Nanobody mutations against the copper chaperone PCu(A)C

Target, PCu(A)C from an unclassified Hyphomicrobium: MKQLLLAFTTLIAATGFVAAHQFEKSGLLVLHPWTRATPEGATVGAGYLTITNNGKETDRLTGGAFEGADHVEIHEMKMDGDKMTMRQLKDGIEIRPGATVKFNPGSYHLMLMGLKNPIAKGPNIKGSLTFEKAGSVDIDYKVEDIGAMDSSDAGMGEMKMDDSKMMHDHMQ

Starting nanobody binder, numbered sequentially along the chain: EVQLQASGGGLVQAGGSLRLSCAASRSFDIIYLWGWYRQAPGKQRELVASIEIDGSTLYPDSVKGRFAISRDNAENTVYLQMNSLKPEDTAVYYCNTYGPGLGTFWGQGTQVTVSS

Modelled complex:
Amino acid sequence: MKQLLLAFTTLIAATGFVAAHQFEKSGLLVLHPWTRATPEGATVGAGYLTITNNGKETDRLTGGAFEGADHVEIHEMKMDGDKMTMRQLKDGIEIRPGATVKFNPGSYHLMLMGLKNPIAKGPNIKGSLTFEKAGSVDIDYKVEDIGAMDSSDAGMGEMKMDDSKMMHDHMQ
Amino acid sequence: EVQLQASGGGLVQAGGSLRLSCAASRSFDIIYLWGWYRQAPGKQRELVASIEIDGSTLYPDSVKGRFAISRDNAENTVYLQMNSLKPEDTAVYYCNTYGPGLGTFWGQGTQVTVSS
Repeated sequence: MKQLLLAFTTLIAATGFVAAHQFEKSGLLVLHPWTRATPEGATVGAGYLTITNNGKETDRLTGGAFEGADHVEIHEMKMDGDKMTMRQLKDGIEIRPGATVKFNPGSYHLMLMGLKNPIAKGPNIKGSLTFEKAGSVDIDYKVEDIGAMDSSDAGMGEMKMDDSKMMHDHMQ
Repeated sequence: EVQLQASGGGLVQAGGSLRLSCAASRSFDIIYLWGWYRQAPGKQRELVASIEIDGSTLYPDSVKGRFAISRDNAENTVYLQMNSLKPEDTAVYYCNTYGPGLGTFWGQGTQVTVSS
């Protein structure tokens, strides 16, 4: 009984929770990278994720790669009055020890430039993040539905279901 | 939040033409893709035209040469010119916008009915 519970618990812990979709190098923890399926005809996509610096040194996200894209840029979106604007952060994003930077729709995102094919639901897509000090960190992106505003791997399932329902209601 | 208003649907005889329009409720300089989709009863929603921020267009074979998408950036509006309409084009037509950093937003549909 205990060995069966341990094996079941080990399988769940090894596969099912935070460790299943996170990446780490030099104290930088990258959580839940995701992208959205794109409409037919789209040549650009967006990547989202969370980065926490558990290390002792300030580092800087400067870029990355996404399989099927020509290159990756770091972008910030802001409301300026009634107008949503977007700019590239050519100097990247500084991440101090203990800091967390979250990429979400309407704020920071990784702009996936020059997609060879639209992004479609399926297996996770390989990529990387480039840090000034830590170097390259290999990651993969979960592909969410075309209307997604968050990752299905992040937060609680019930809370995510409620958020998804609100988004569908607004789209109607 | 983006709200889209599609209009211009109606009843038309086969061989006729219609022009649909879709305007956003506010100005966005960061929309990378506008699209027109349609859904007939019992069928999946399908793309019928798209136009990217650089003016590149995409049409499926079923409408190529008959439909033309265009946009007016100053009015934040996209159009679908539908010519040589067939009964098979009968559907509810939807527009959408795509900005990678924002996501995808849909308008309410407009009915197009093509009588034989």

All structures and binding effects here are model predictions, so experiments might show something different.

Does p.Tyr98Arg weaken the interaction between binder and target?

Prediction: Yes, greatly. In the binder's CDR3, Tyr98 lies against target Thr38, Pro39, Ala42 and Val44 and hydrogen-bonds to the Val44 backbone. With arginine, no reliable binding arrangement emerges. A flexible, charged chain probably cannot replace a ring on this largely nonpolar patch.

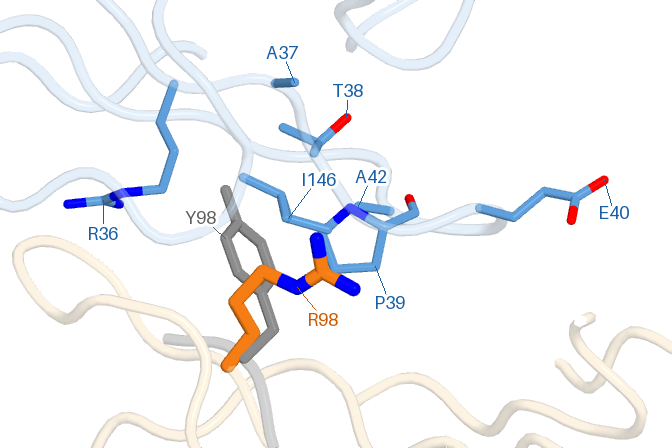
The p.Tyr98Arg candidate laid onto the parent pose, with the old side chain gray, the new one orange and target residues, including Thr38, Pro39 and Ala42, blue. Each close-up shows one of several predicted models, with close polar atoms joined by dashes; the text counts only contacts that most of the models share.

Is p.Leu102Ile likely to harm binding?

Prediction: No, it is likely neutral. Leu102 in CDR3 rests against target Met77 and Met84, while isoleucine only grazes these and target Tyr48 and Met149. Looser hydrophobic contact seems tolerable here, and the parent sequence stays unchanged.

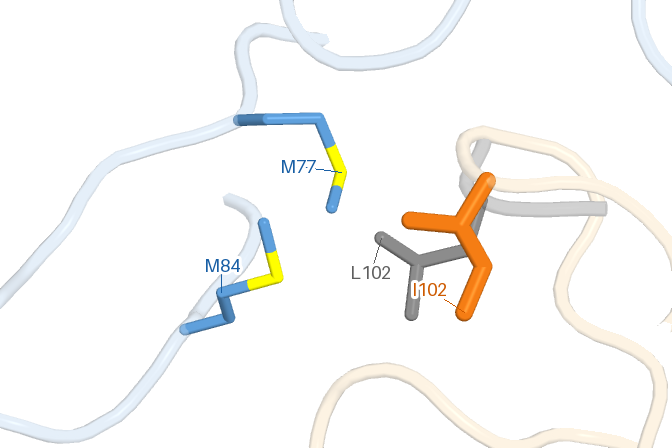
The p.Leu102Ile mutation beside target Met77 and Met84.

What is the verdict on p.Thr104Trp?

Prediction: Detrimental. Thr104 in CDR3 touches target Ile146 and hydrogen-bonds to its backbone. Tryptophan loses that bond but also reaches target Thr38, Pro39 and Ala42. The binder shifts, and despite new contacts elsewhere, its Ile30 leaves target Met77, Met84 and Thr85. The large ring may fit only by displacing the binder.

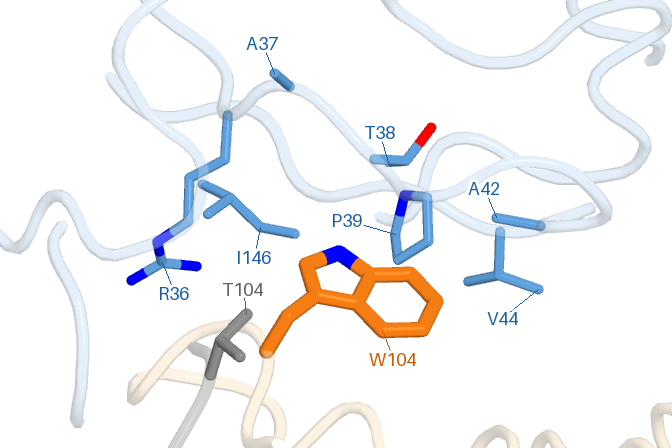
The p.Thr104Trp mutation with target Thr38, Pro39, Ala42 and Ile146.

Is p.Ser50Gly favourable or unfavourable for binding?

Prediction: Strongly unfavourable. Ser50 in CDR2 only brushes target Glu40 and Gly41, yet the glycine candidate cannot be placed reliably on the target. Such light contacts do not explain the loss, though glycine may loosen the binder's own strand.

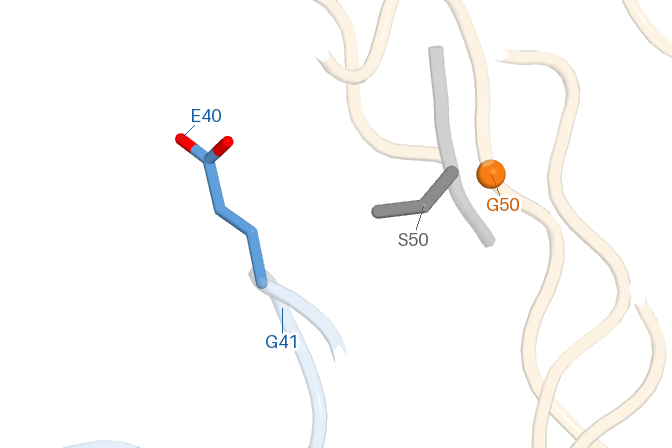
The p.Ser50Gly mutation near target Glu40 and Gly41.

Should I expect p.Pro100Ser to leave binding intact, or change it?

Prediction: Change it, much for the worse. Pro100 in CDR3 nestles against target Val44, Gly45, Ala46 and Met111, while its backbone hydrogen-bonds to target Arg36 and Tyr48. Serine yields no dependable pose, plausibly because it lacks both the nonpolar ring and its restraint on the loop.

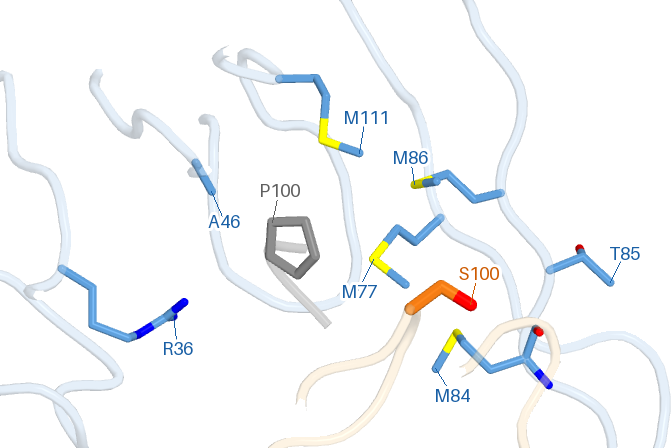
The p.Pro100Ser candidate laid onto the parent pose, with target residues including Arg36, Ala46 and Met111.

Does p.Leu33Tyr weaken the interaction?

Prediction: No, it is essentially unaffected. Tyrosine keeps the contacts of CDR1 Leu33 with target Pro39, Gly41 and Ala42, and adds a hydrogen bond to the backbone of target Glu40. Binder Arg26 and Asp29 gain contacts while binder Ile30 loses some, so the changes may cancel. Leucine stays.

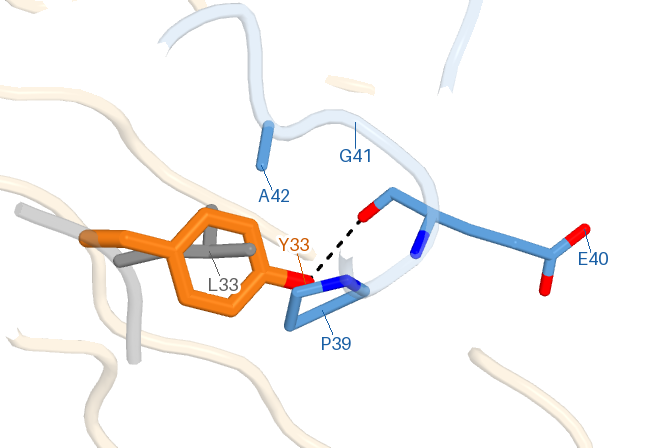
The p.Leu33Tyr mutation beside target Pro39 to Ala42.

Is p.Gly99Ser likely to be harmful to binding?

Prediction: No, it is likely beneficial, and this candidate becomes the parent sequence. Gly99 in CDR3 lightly touches target Arg36. Serine also grazes target Met77, while binder Tyr98 loses contact with target Thr38. These small changes hardly explain the gain, but serine may steady the loop.

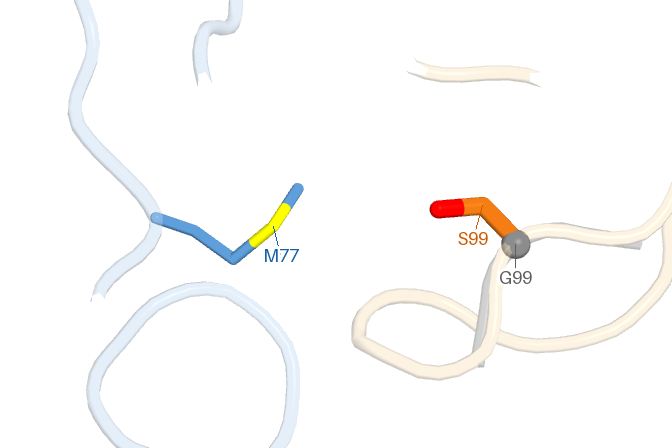
The p.Gly99Ser mutation near target Met77.

What is the verdict on p.Tyr98Asp?

Prediction: Severely detrimental. The binder loses its tyrosine contacts with target Pro39, Ala42 and Val44 and adopts a different pose, with aspartate hydrogen-bonding to the backbone of target Met86. Both charges fare badly here, suggesting that the site prefers an uncharged ring.

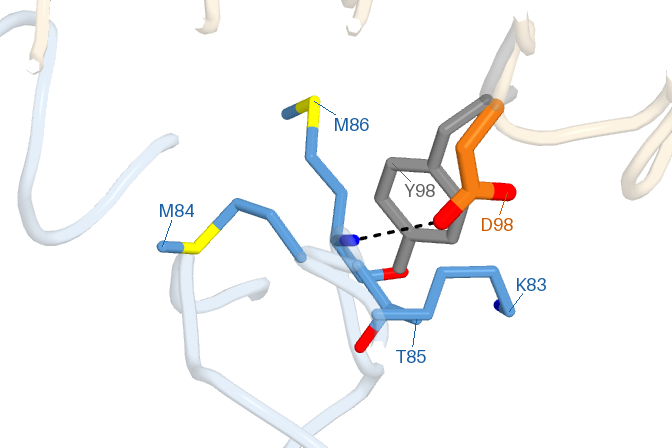
The p.Tyr98Asp mutation near target Lys83 to Met86, with the parent binder laid onto the new pose.

Is p.Asp29Asn favourable or unfavourable?

Prediction: Neither; it looks neutral and is not kept. Asp29 in CDR1 forms a salt bridge with target Lys83, whereas asparagine merely skims target Lys83, Met84 and Thr85. The charge pair apparently contributes little.

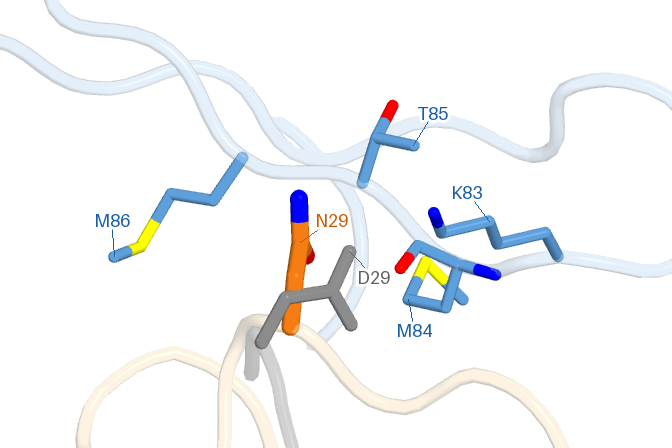
The p.Asp29Asn mutation beside target Lys83 to Met86.

Should I expect p.Ser50Asn to leave binding intact, or change it?

Prediction: Leave it intact. Asparagine replaces serine's faint contacts with a hydrogen bond to the backbone of target Glu40, while binder Leu33 loses contact with target Gly41. Given the glycine result, having a small polar side chain may matter more than this bond. Serine stays.

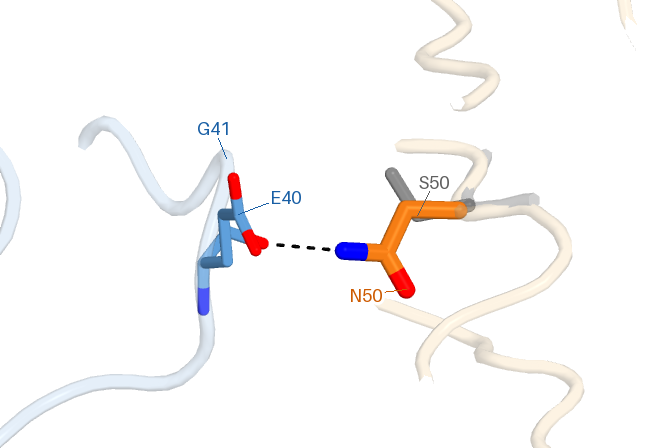
The p.Ser50Asn mutation near target Glu40 and Gly41.

Does p.Thr104Val weaken the interaction?

Prediction: No, the interaction tightens, and the mutation joins p.Gly99Ser in the parent sequence. Binder Thr104 by now only grazes target Pro39 and Ile146. Valine settles against both, and binder Glu52 gains contact with target Ala42. Similar to threonine in size but nonpolar, valine probably suits these neighbours without tryptophan's crowding.

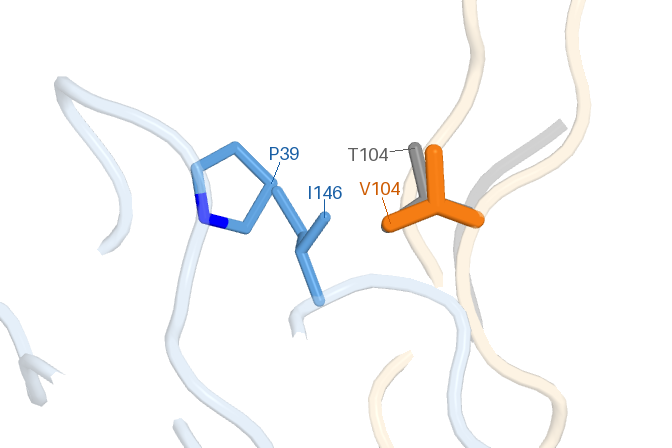
The p.Thr104Val mutation with target Pro39 and Ile146.

Is p.Leu33Trp likely to harm binding?

Prediction: Yes, it is likely harmful. Tryptophan keeps leucine's contacts with target Pro39 and Ala42 and, like tyrosine, hydrogen-bonds to the backbone of target Glu40. However, it gives up target Gly41, and binder Pro100 loses target Ala46. The double ring may be too bulky where a single ring fits.

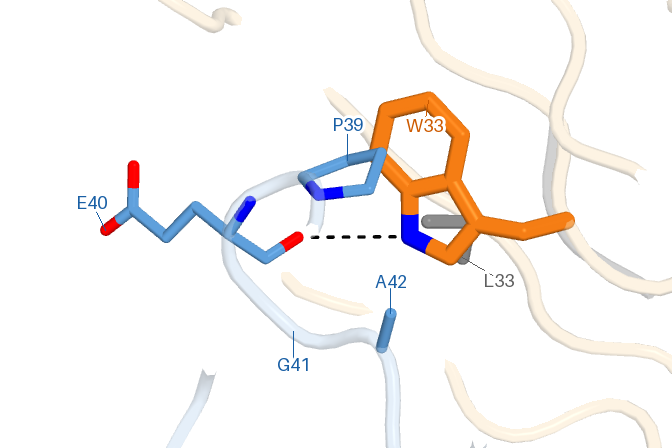
The p.Leu33Trp mutation beside target Pro39 to Ala42.

What is the verdict on p.Gly103Trp?

Prediction: Strongly detrimental. Gly103 in CDR3 just reaches target Arg36. Tryptophan lies against target Pro105, Gly106 and Met149, and the backbone of binder Leu102 gains a hydrogen bond to target Arg36, but binder Val104 loses target Pro39. Distortion of the loop may outweigh the added contacts.

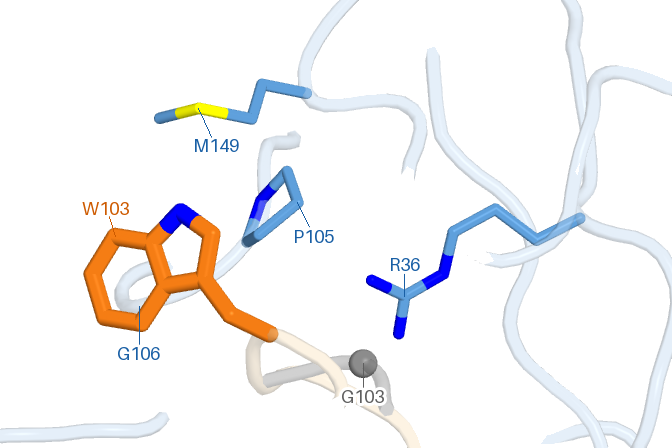
The p.Gly103Trp mutation with target Arg36, Pro105, Gly106 and Met149.

Is p.Ile53Lys favourable or unfavourable for binding?

Prediction: Favourable, and it enters the parent sequence. Neither residue at this CDR2 position makes lasting contact with the target, so the effect is presumably indirect. Binder Ile30 now rests against target Met77, Met84 and Thr85, while binder Asp29 loses a backbone hydrogen bond to target Met84.

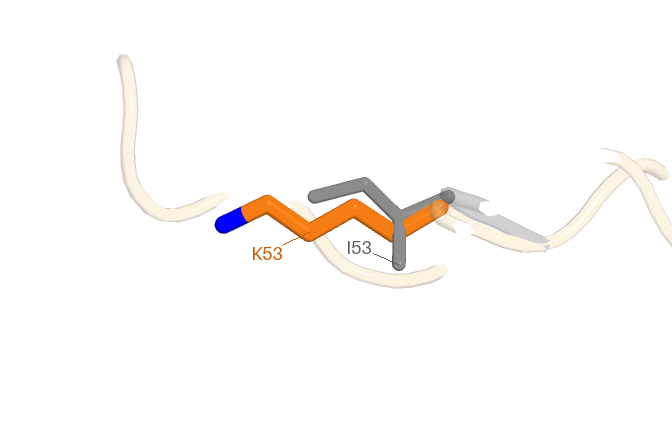
The p.Ile53Lys mutation, with no target residue close enough to draw.

Should I expect p.Phe105Trp to leave binding intact, or change it?

Prediction: Leave it intact. Neither ring at this CDR3 position consistently touches the target, which probably explains the tolerance. Phenylalanine stays.

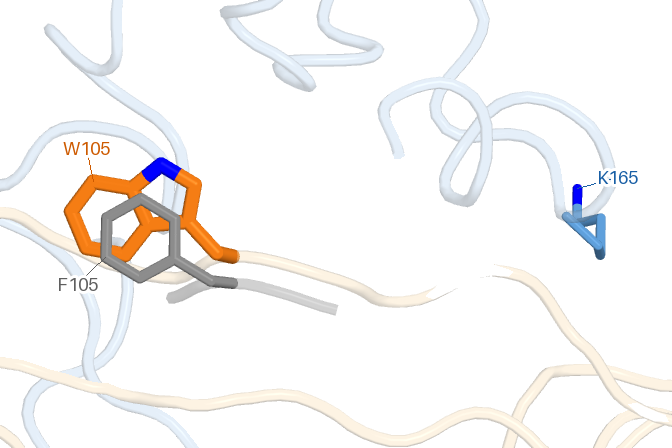
The p.Phe105Trp mutation with target Lys165.

The best design overall, predicted to bind far better than the start, carries p.Ile53Lys + p.Gly99Ser + p.Thr104Val: EVQLQASGGGLVQAGGSLRLSCAASRSFDIIYLWGWYRQAPGKQRELVASIEKDGSTLYPDSVKGRFAISRDNAENTVYLQMNSLKPEDTAVYYCNTYSPGLGVFWGQGTQVTVSS

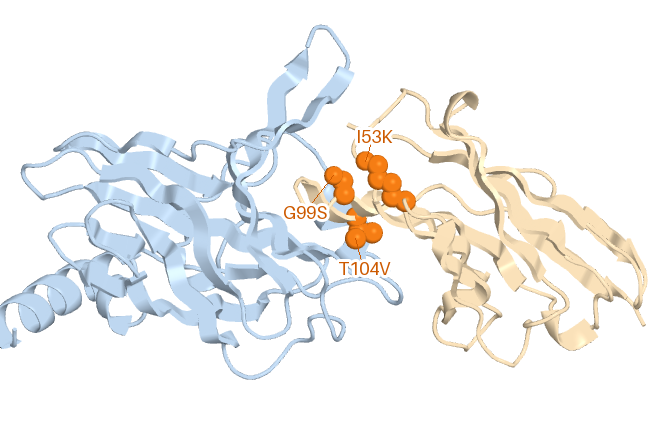
The final complex, with the target pale blue, the binder pale orange and the mutated side chains as orange spheres.

The predictions favour a binder that covers target Pro39 to Ala46 and the nearby methionines with mostly nonpolar side chains, supported by hydrogen bonds. The binder's aromatic Tyr98 and rigid Pro100 appear central, with a compact hydrophobic residue preferred at 104, leucine or isoleucine at 102, and leucine or tyrosine at 33. Binder Ile30 and Tyr32 against the target methionines, and binder Glu52 hydrogen-bonding to target Thr43, also carry the modelled interface but are untested.

At binder positions with little direct contact, the predictions favour serine at 99, lysine at 53, glycine at 103 and a small polar residue at 50. They disfavour charge at 98, serine at 100, glycine at 50, and tryptophan at 33, 103 or 104, even where it adds contacts.